Side-chain swaps in a minibinder against a bacterial DUF4440 protein

The target, a DUF4440 domain-containing protein: MTFNRNNNSVQDYESIITTMNTYIEGLRNGNTALLQSVFHKDAIMYGYWGQQLIEGAIENLYISVSKAGTAPQIRSHLTVLHKTATTAIVRNEVEANATMDSFTEYHSLIKIAGEWKIVTKLFHKYDK

The starting design, a 63-residue minibinder: MEALKRYLTYRINRAQQRFQIAIYRYAKRSGKASPSGNRLVRRIFRAIDRIAEIAKKLVEKLD

Here is the predicted structure of the unmutated complex.
């Protein structure tokens, strides 16, 4: 018995990166509709903002963008740490978001009906 | 007393997040797909932020 492990295509890598770049563009323009287009509706986010733990529903992201506005200077570097045919883990190094903060983010993605969606945002905010 | 202050601060932060999430979801259901363009919703978020900050300051005054 042989298990099928055929799961590697350049197109999948490009689609994952496109999803992540669309997320960054959503942050750049303060566009929560664009953010919602790449996050799963039940996605989660966790991370510390100073001493405050941000936890649970991805709406925390949309609320934070609503308050902070655009990030015209945002810079991002993406590394696909690993993928399978339907899953991916991506590290994102972020500078100059809407609050002029720097982050390391880890994202889990899943392929649903041919589209890559972000299901987890785990972040570390660096001190200024 | 420091453990109690940390616990109460955590509970205040948690309540703040849950209230804002509920408001966001309610505003979205009412047909306004972009709460980021809704000035009233943003003012409500900021008012909740201020209330949470006041509550946390009161916690810090406990002896």
């Amino acid at each position: 018995m042989t298990f099928n492990r055929n799961n590697n295509s350049v197109q999948d890598y490009e689609s994952i990166i496109t999803t992540m770049n669309t997320y960054i563009e959503g942050l750049r323009n303060g566009n929560t509709a664009l953010l919602q287009s790449v996050f799963h509706k039940d996605a989660i986010m966790y991370g510390y903002w100073g001493q405050q733990l941000i936890e649970g529903a991805i709406e925390n992201l949309y609320i934070s963008v609503s308050k902070a506005g655009t990030a015209p200077q945002i810079r991002s570097h993406l590394t696909v740490l690993h993928k399978t045919a339907t899953t991916a883990i991506v590290r994102n190094e972020v500078e100059a978001n809407a609050t002029m903060d720097s982050f390391t983010e880890y994202h889990s993605l899943i392929k649903i009906a041919g589209e890559w969606k972000i299901v987890t945002k785990l972040f570390h905010k660096y001190d200024k | 007393m420091e453990a109690l202050k940390r616990y109460l601060t955590y509970r205040i932060n948690r309540a703040q997040q849950r209230f804002q999430i509920a408001i966001y979801r309610y505003a979205k259901r009412s047909g306004k797909a972009s709460p980021s363009g809704n000035r009233l919703v943003r003012r409500i978020f900021r008012a909740i932020d201020r209330i949470a900050e006041i509550a946390k300051k009161l916690v810090e005054k406990l002896d």

The site combined a strand segment of the target, Q52 to E55, with a neighboring loop and a helical surface bearing T32, Q36 and the stretch from E59 to K67. The binder laid its first helix across the strand and helical surface, while its second helix met the target's S66 and K67. Every structure and binding outcome here was computed, not measured. Each candidate carried several swaps in the binder and was compared with the baseline, the best design up to that point.

1. The predicted change in binding for R14N/I21V/Y24W/D49Q was a large decrease. No reliable complex emerged, so only the old contacts offered clues. Binder Y24 had rested against the target's E59, Y62 and I63, where tryptophan may have been too bulky, and glutamine lacked the charge D49 had used to pair with the target's K67. The starting design remained the baseline.

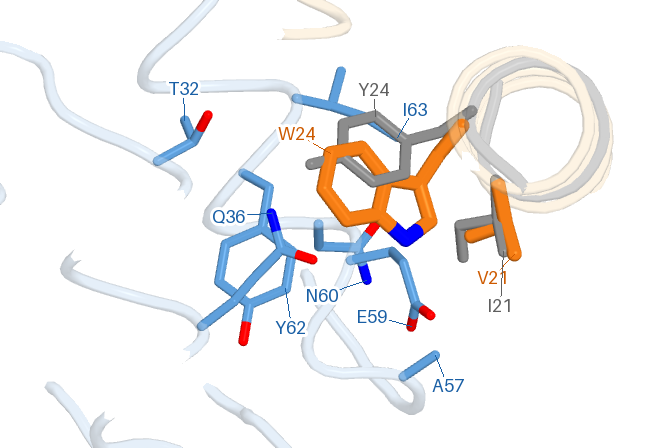
Y24W and I21V overlaid on the earlier pose near target Q36, A57, E59, Y62 and I63, with old side chains gray, new ones orange and target residues blue. Only one of the repeated predictions is pictured each time, with dashes for its possible hydrogen bonds; some don't hold up in repeat predictions, and the text doesn't count them.

2. In the model, P35F/D49E appeared to compromise binding. Binder E49 kept the salt bridge to the target's K67, while F35 only grazed the target's S66, which binder S36 no longer leaned on. The longer, more flexible acid or the altered loop could have been responsible. Neither swap was kept.

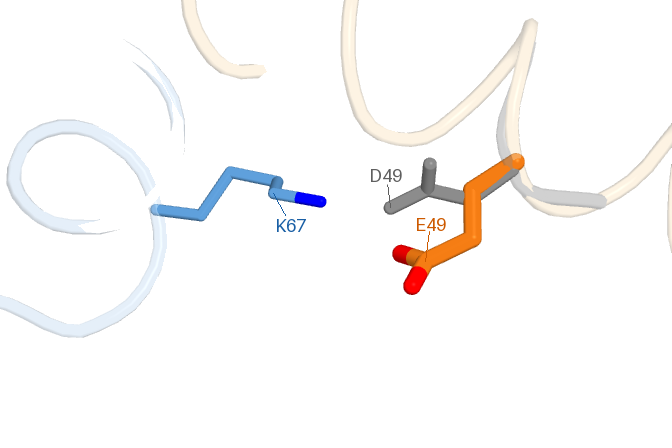
D49E beside the target's K67.

3. The computed expectation was that I21V/R46F strengthened binding. The smaller V21 still sat against the target's A57 and E59 but left N60. Binder F46 traded arginine's hydrogen bond to the backbone of target K67 for packing against that residue, and binder R42 gained a hydrogen bond to the backbone of target S66. An aromatic ring plausibly suited lysine's hydrocarbon stem better than another positive charge did, though neither swap was tested alone. Both entered the baseline.

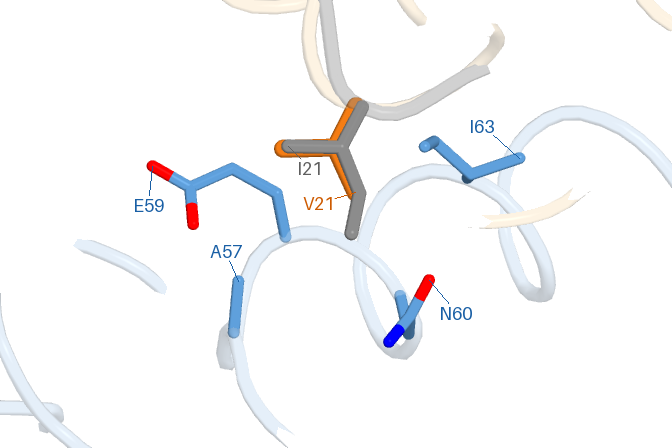
I21V among the target's A57, E59, N60 and I63.

4. Relative to the new baseline, Q16K/Q17E/P35F/F46H was predicted to disfavor complex formation. Binder Q17 had hydrogen-bonded to the backbone of the target's L53 and E55, whereas E17 bonded to target Q52 instead. Glutamate cannot donate a hydrogen bond as glutamine does, which may explain the shift. Binder K16 also brought a like charge near the target's K67, although H46 still packed there. The candidate was dropped.

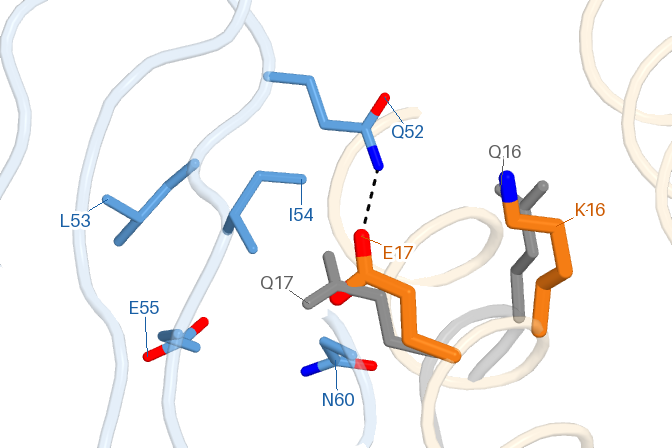
Q17E and Q16K near the target's Q52, L53, I54 and E55.

5. With Y10D/Y24R/R42A/F46Y, predicted binding was greatly diminished, and the model could not place the binder with confidence. Binder Y10 had packed on and hydrogen-bonded to the target's E55, which aspartate might repel. The swaps also removed the ring at binder position 24 and the arginine that bonded to the backbone of target S66 and K67. None was retained.

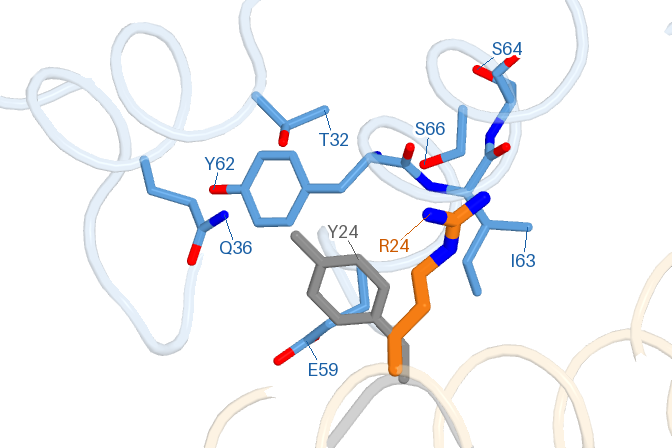
Y24R overlaid on the earlier pose near the target's Q36, E59, Y62 and I63.

6. Grafting R42K/F45Y onto the baseline left its modelled grip on the target about the same. Binder Y45 lay against the target's I63 and K67 as phenylalanine had, suggesting room for a hydroxyl. Binder K42 only brushed the target's S66 and K67, so arginine's backbone hydrogen bonds seemed dispensable in this pairing. The baseline stood.

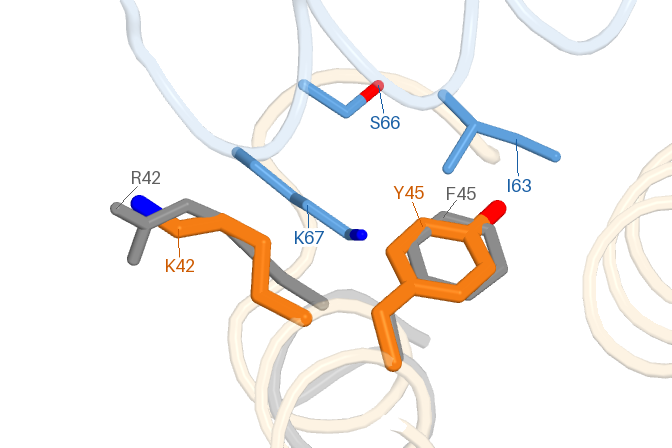
F45Y and R42K beside the target's I63, S66 and K67.

7. For V21I/D49N, the predicted change in binding was a steep drop. Binder I21 regained contact with the target's N60, but neutral N49 hardly reached the target's K67 and formed no salt bridge. The lost charge pair was the likelier cause, although the return to isoleucine may have contributed. Both swaps were discarded.

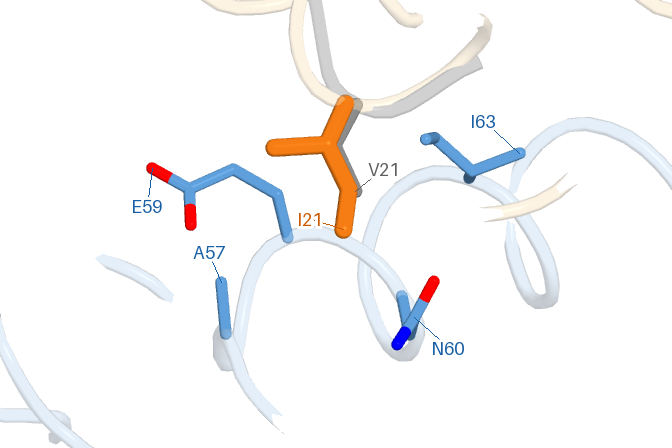
V21I among the target's A57, E59, N60 and I63.

8. By the model's account, N13P/V21L/Y24P/F46I appeared to compromise binding severely. No trustworthy arrangement was found. Proline lacks the backbone hydrogen that a helix needs, so placing it at positions 13 and 24 may have distorted the binder's first helix, besides removing the side chains that met the target's Q52 and Y62. The baseline was unchanged.

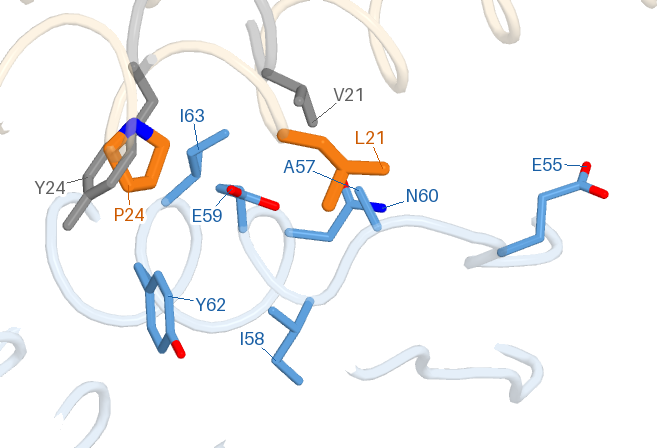
Y24P and V21L overlaid on the earlier pose near the target's A57, E59, Y62 and I63.

9. The model's guess was that R14Q/Q20R/V21R/R42K weakened binding greatly. The binder's position was left uncertain. In the baseline, Q20 packed on the target's I63 and hydrogen-bonded to its K67, so arginine there risked charge repulsion. Another arginine may have been too long for the spot V21 filled beside the target's A57. Nothing was carried forward.

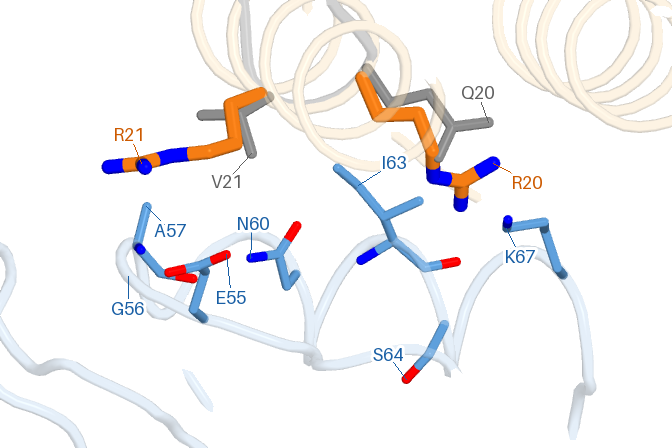
V21R and Q20R overlaid on the earlier pose near the target's A57, N60, I63 and K67.

10. Compared with the baseline, N38G/L62M seemed to leave modelled complex formation unaffected. Neither binder position made lasting contact with the target, before or after. Binder S36 lost its contacts with the target's T32 and S66, which suggested that they contributed little. The baseline was kept.

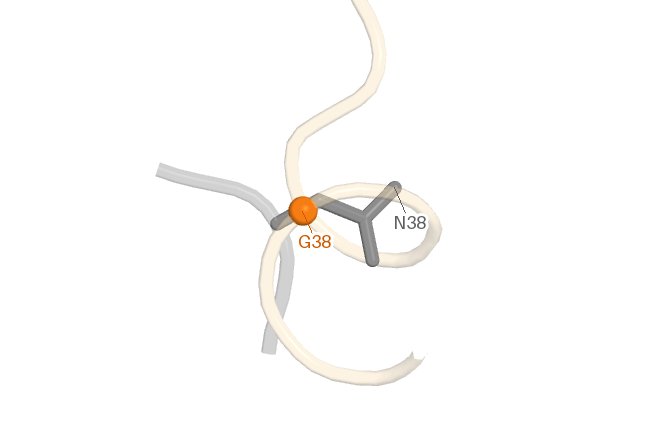
N38G, with no target residue close enough to be drawn.

11. In the Y24V/K28S candidate, predicted binding was sharply diminished. Binder V24 still touched the target's E59 and I63 but no longer reached Y62, and the hydrogen bonds from both binder positions to the target's Q36 disappeared. New contacts from the binder's loop to target G30, T32 and A33 did not compensate. The shorter side chains probably left this surface poorly covered, and they were not adopted.

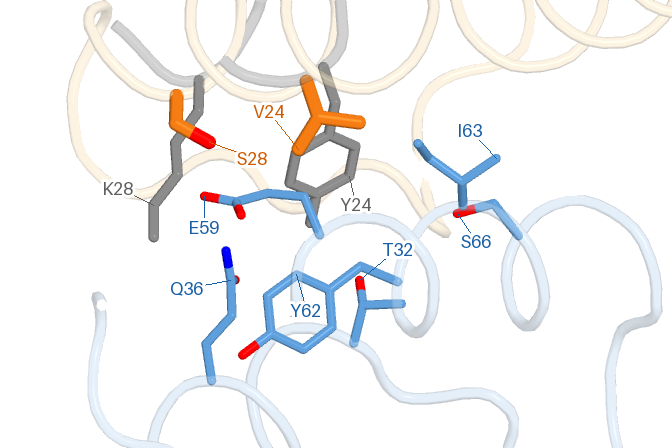
Y24V and K28S near the target's Q36, E59, Y62 and I63.

12. Adding Q17A/Y24L/S36N/F46D to the baseline greatly loosened its predicted grip. Without a dependable model of the complex, the causes could only be inferred. Alanine could not make binder Q17's hydrogen bonds to the target strand, and positions 24 and 46 lost the flat rings that had covered the target's Y62 and K67, respectively. The candidate was set aside.

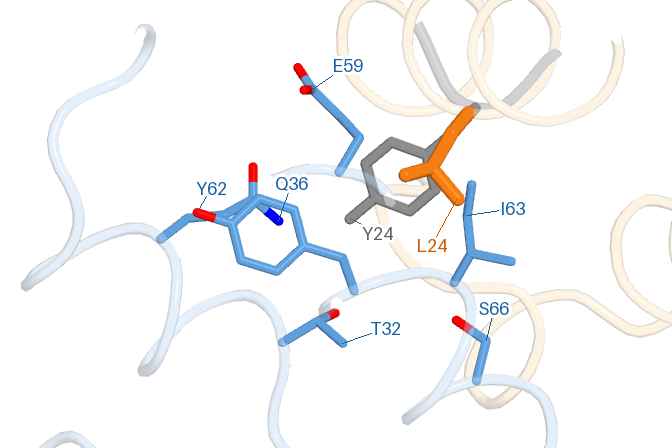
Y24L overlaid on the earlier pose near the target's Q36, E59, Y62 and I63.

13. The computed effect of R42M/D49L on binding was a large decrease. Neither new side chain stayed in contact with the target, and binder F45 also came away from the target's K67. Replacing both charged groups with hydrocarbon-rich ones apparently released the binder's second helix from this polar patch. The baseline held.

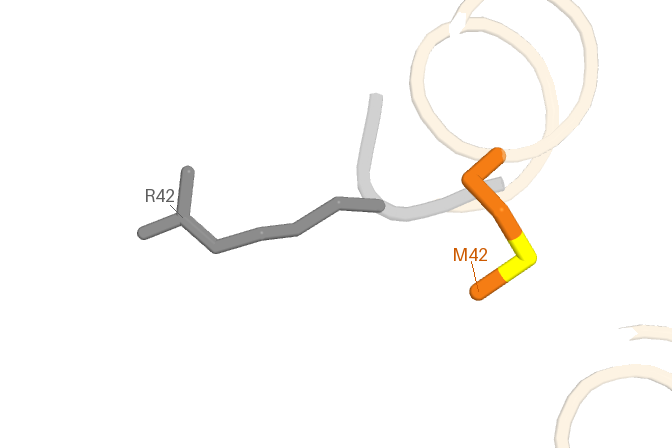
R42M, with the old binder laid onto the new pose and no target residue close enough to be drawn.

14. According to the prediction, R14A/P35F appeared to be neutral. Binder A14 kept only a faint contact with the target's E55, and F35 found no stable partner, so R14's packing on E55 seemed expendable. Tolerance of P35F here also hinted that its companion swaps explained the losses in candidates 2 and 4. The baseline did not change.

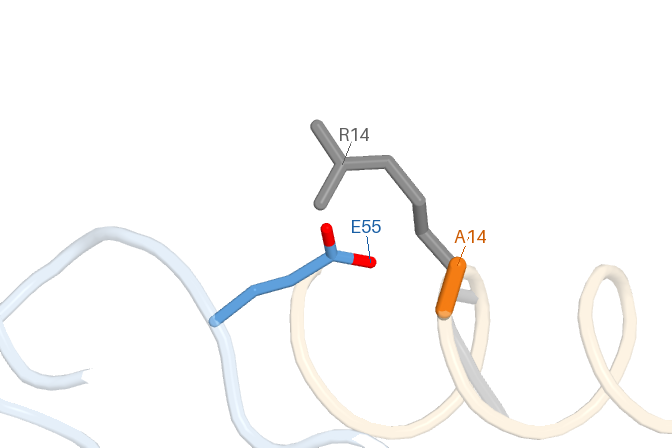
R14A beside the target's E55.

15. The model's expectation was that Y24F/Y26K/A33L/F45Y strengthened binding. Binder F24 gave up the hydrogen bond to the target's Q36 but still packed against E59, Y62 and I63, suggesting that the ring mattered more than the hydroxyl. Binder Y45 kept phenylalanine's contacts, while K26 and L33 stayed off the target. These contacts did not explain the gain, and no swap could be credited alone. All four joined the baseline.

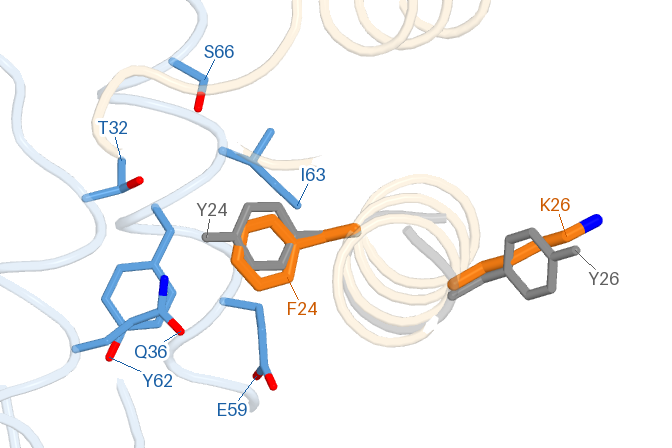
Y24F and Y26K, with the target's Q36, E59, Y62 and I63.

16. Against this updated baseline, V21L/D49N was predicted to strongly disfavor complex formation. The model settled on no credible placement. As in candidate 7, a larger residue beside the target's A57 came with removal of the charge facing its K67, so the effects could not be separated. Neither swap was kept.

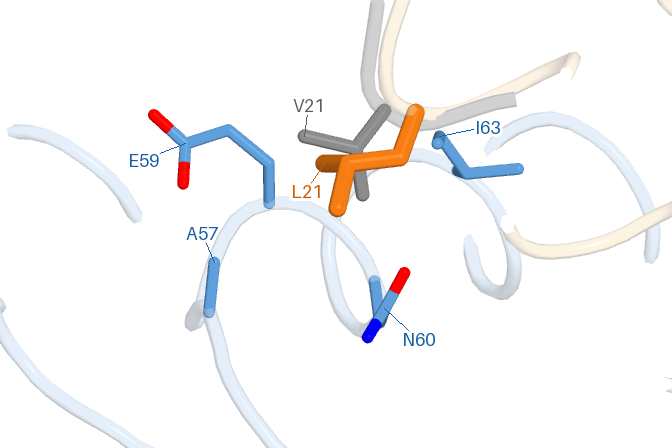
V21L near the target's A57, E59, N60 and I63.

17. With Q17N/Q20N/R25Q/D49H, computed binding was heavily diminished, and the docking arrangement was unresolved. The shorter asparagines may have failed to reach the target's strand backbone and K67. The other swaps removed the charges behind binder R25's salt bridge to target E59 and binder D49's to target K67. The baseline remained.

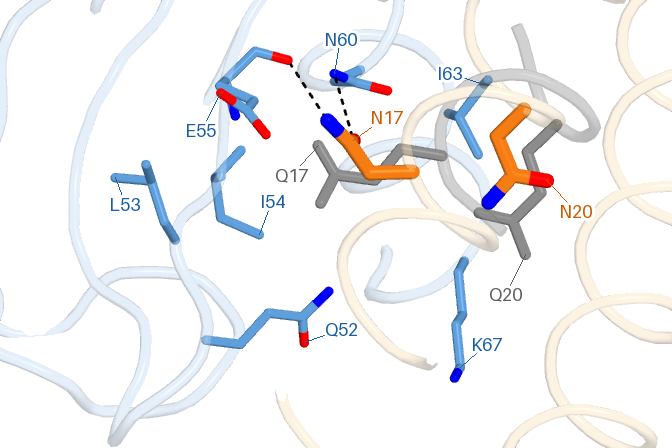
Q17N and Q20N near the target's L53, E55, I63 and K67.

18. Grafting R14F/Q20V onto the baseline loosened its modelled grip considerably. Binder F14 packed against the target's E55, and V20 still touched its I63, but the hydrogen bond from position 20 to target K67 was gone. That loss, or valine's poor fit in helices, offered a possible explanation, though a nonpolar ring beside glutamate could also have been costly. The candidate was dropped.

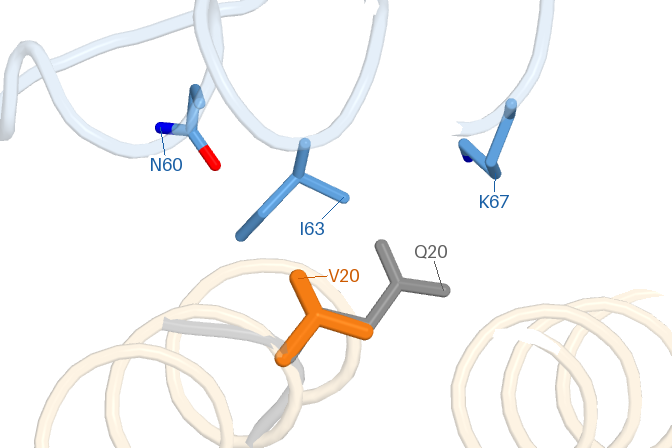
Q20V near the target's N60, I63 and K67.

19. The predicted change in binding for G37A/F46G was a decrease. Binder A37 lost glycine's marginal contact with the target's T32 and S66, and G46 had no side chain to lay against the target's K67. Glycine may also have destabilized the binder's second helix. Neither swap was adopted.

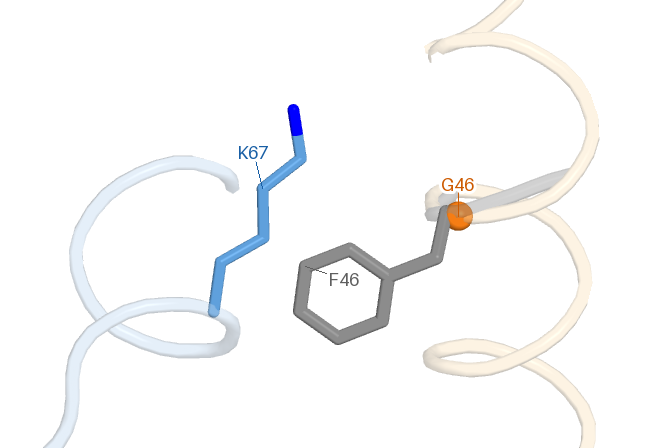
F46G beside the target's K67.

The best design was candidate 15, which carried I21V/Y24F/Y26K/A33L/F45Y/R46F relative to the start. It was predicted to bind far better than the starting design, with a confidently modelled interface.

The final design: MEALKRYLTYRINRAQQRFQVAIFRKAKRSGKLSPSGNRLVRRIYFAIDRIAEIAKKLVEKLD

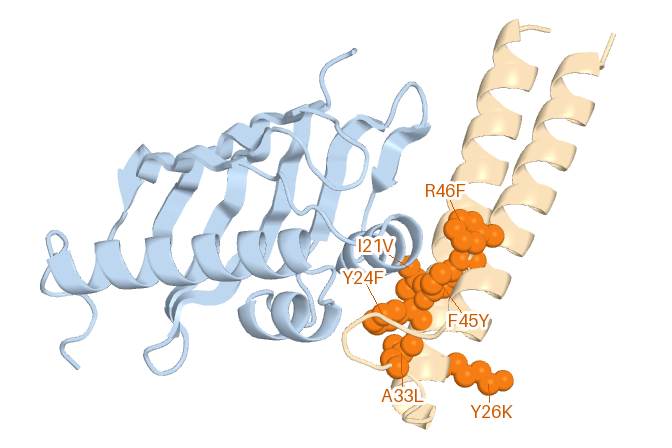
The whole final complex, with the target pale blue, the binder pale orange and the side chains that differ from the start as orange spheres.

Because swaps came in groups, the preferences at single positions remained inferences. Along the binder's first helix, the predictions favored Q17 for hydrogen bonds to the target's strand backbone, compact V21 against target A57 and E59, and phenylalanine or tyrosine at position 24 over target E59, Y62 and I63. The best design also retained Y10, R25 and K28 as polar partners for the target's E55, E59 and Q36, respectively.

Around the target's K67, the predictions favored aromatic rings at binder positions 45 and 46, a hydrogen bond from Q20, and aspartate at position 49. Every candidate that replaced D49 fared worse, and far worse whenever the negative charge was lost. Binder positions 14, 35, 38 and 62 tolerated some change, as did lysine at 42. The predictions argued against added positive charge near the target's K67, proline within the binder's first helix, tryptophan or non-aromatic residues at position 24, and exchanging the polar side chains at 17, 20 and 49 for nonpolar ones.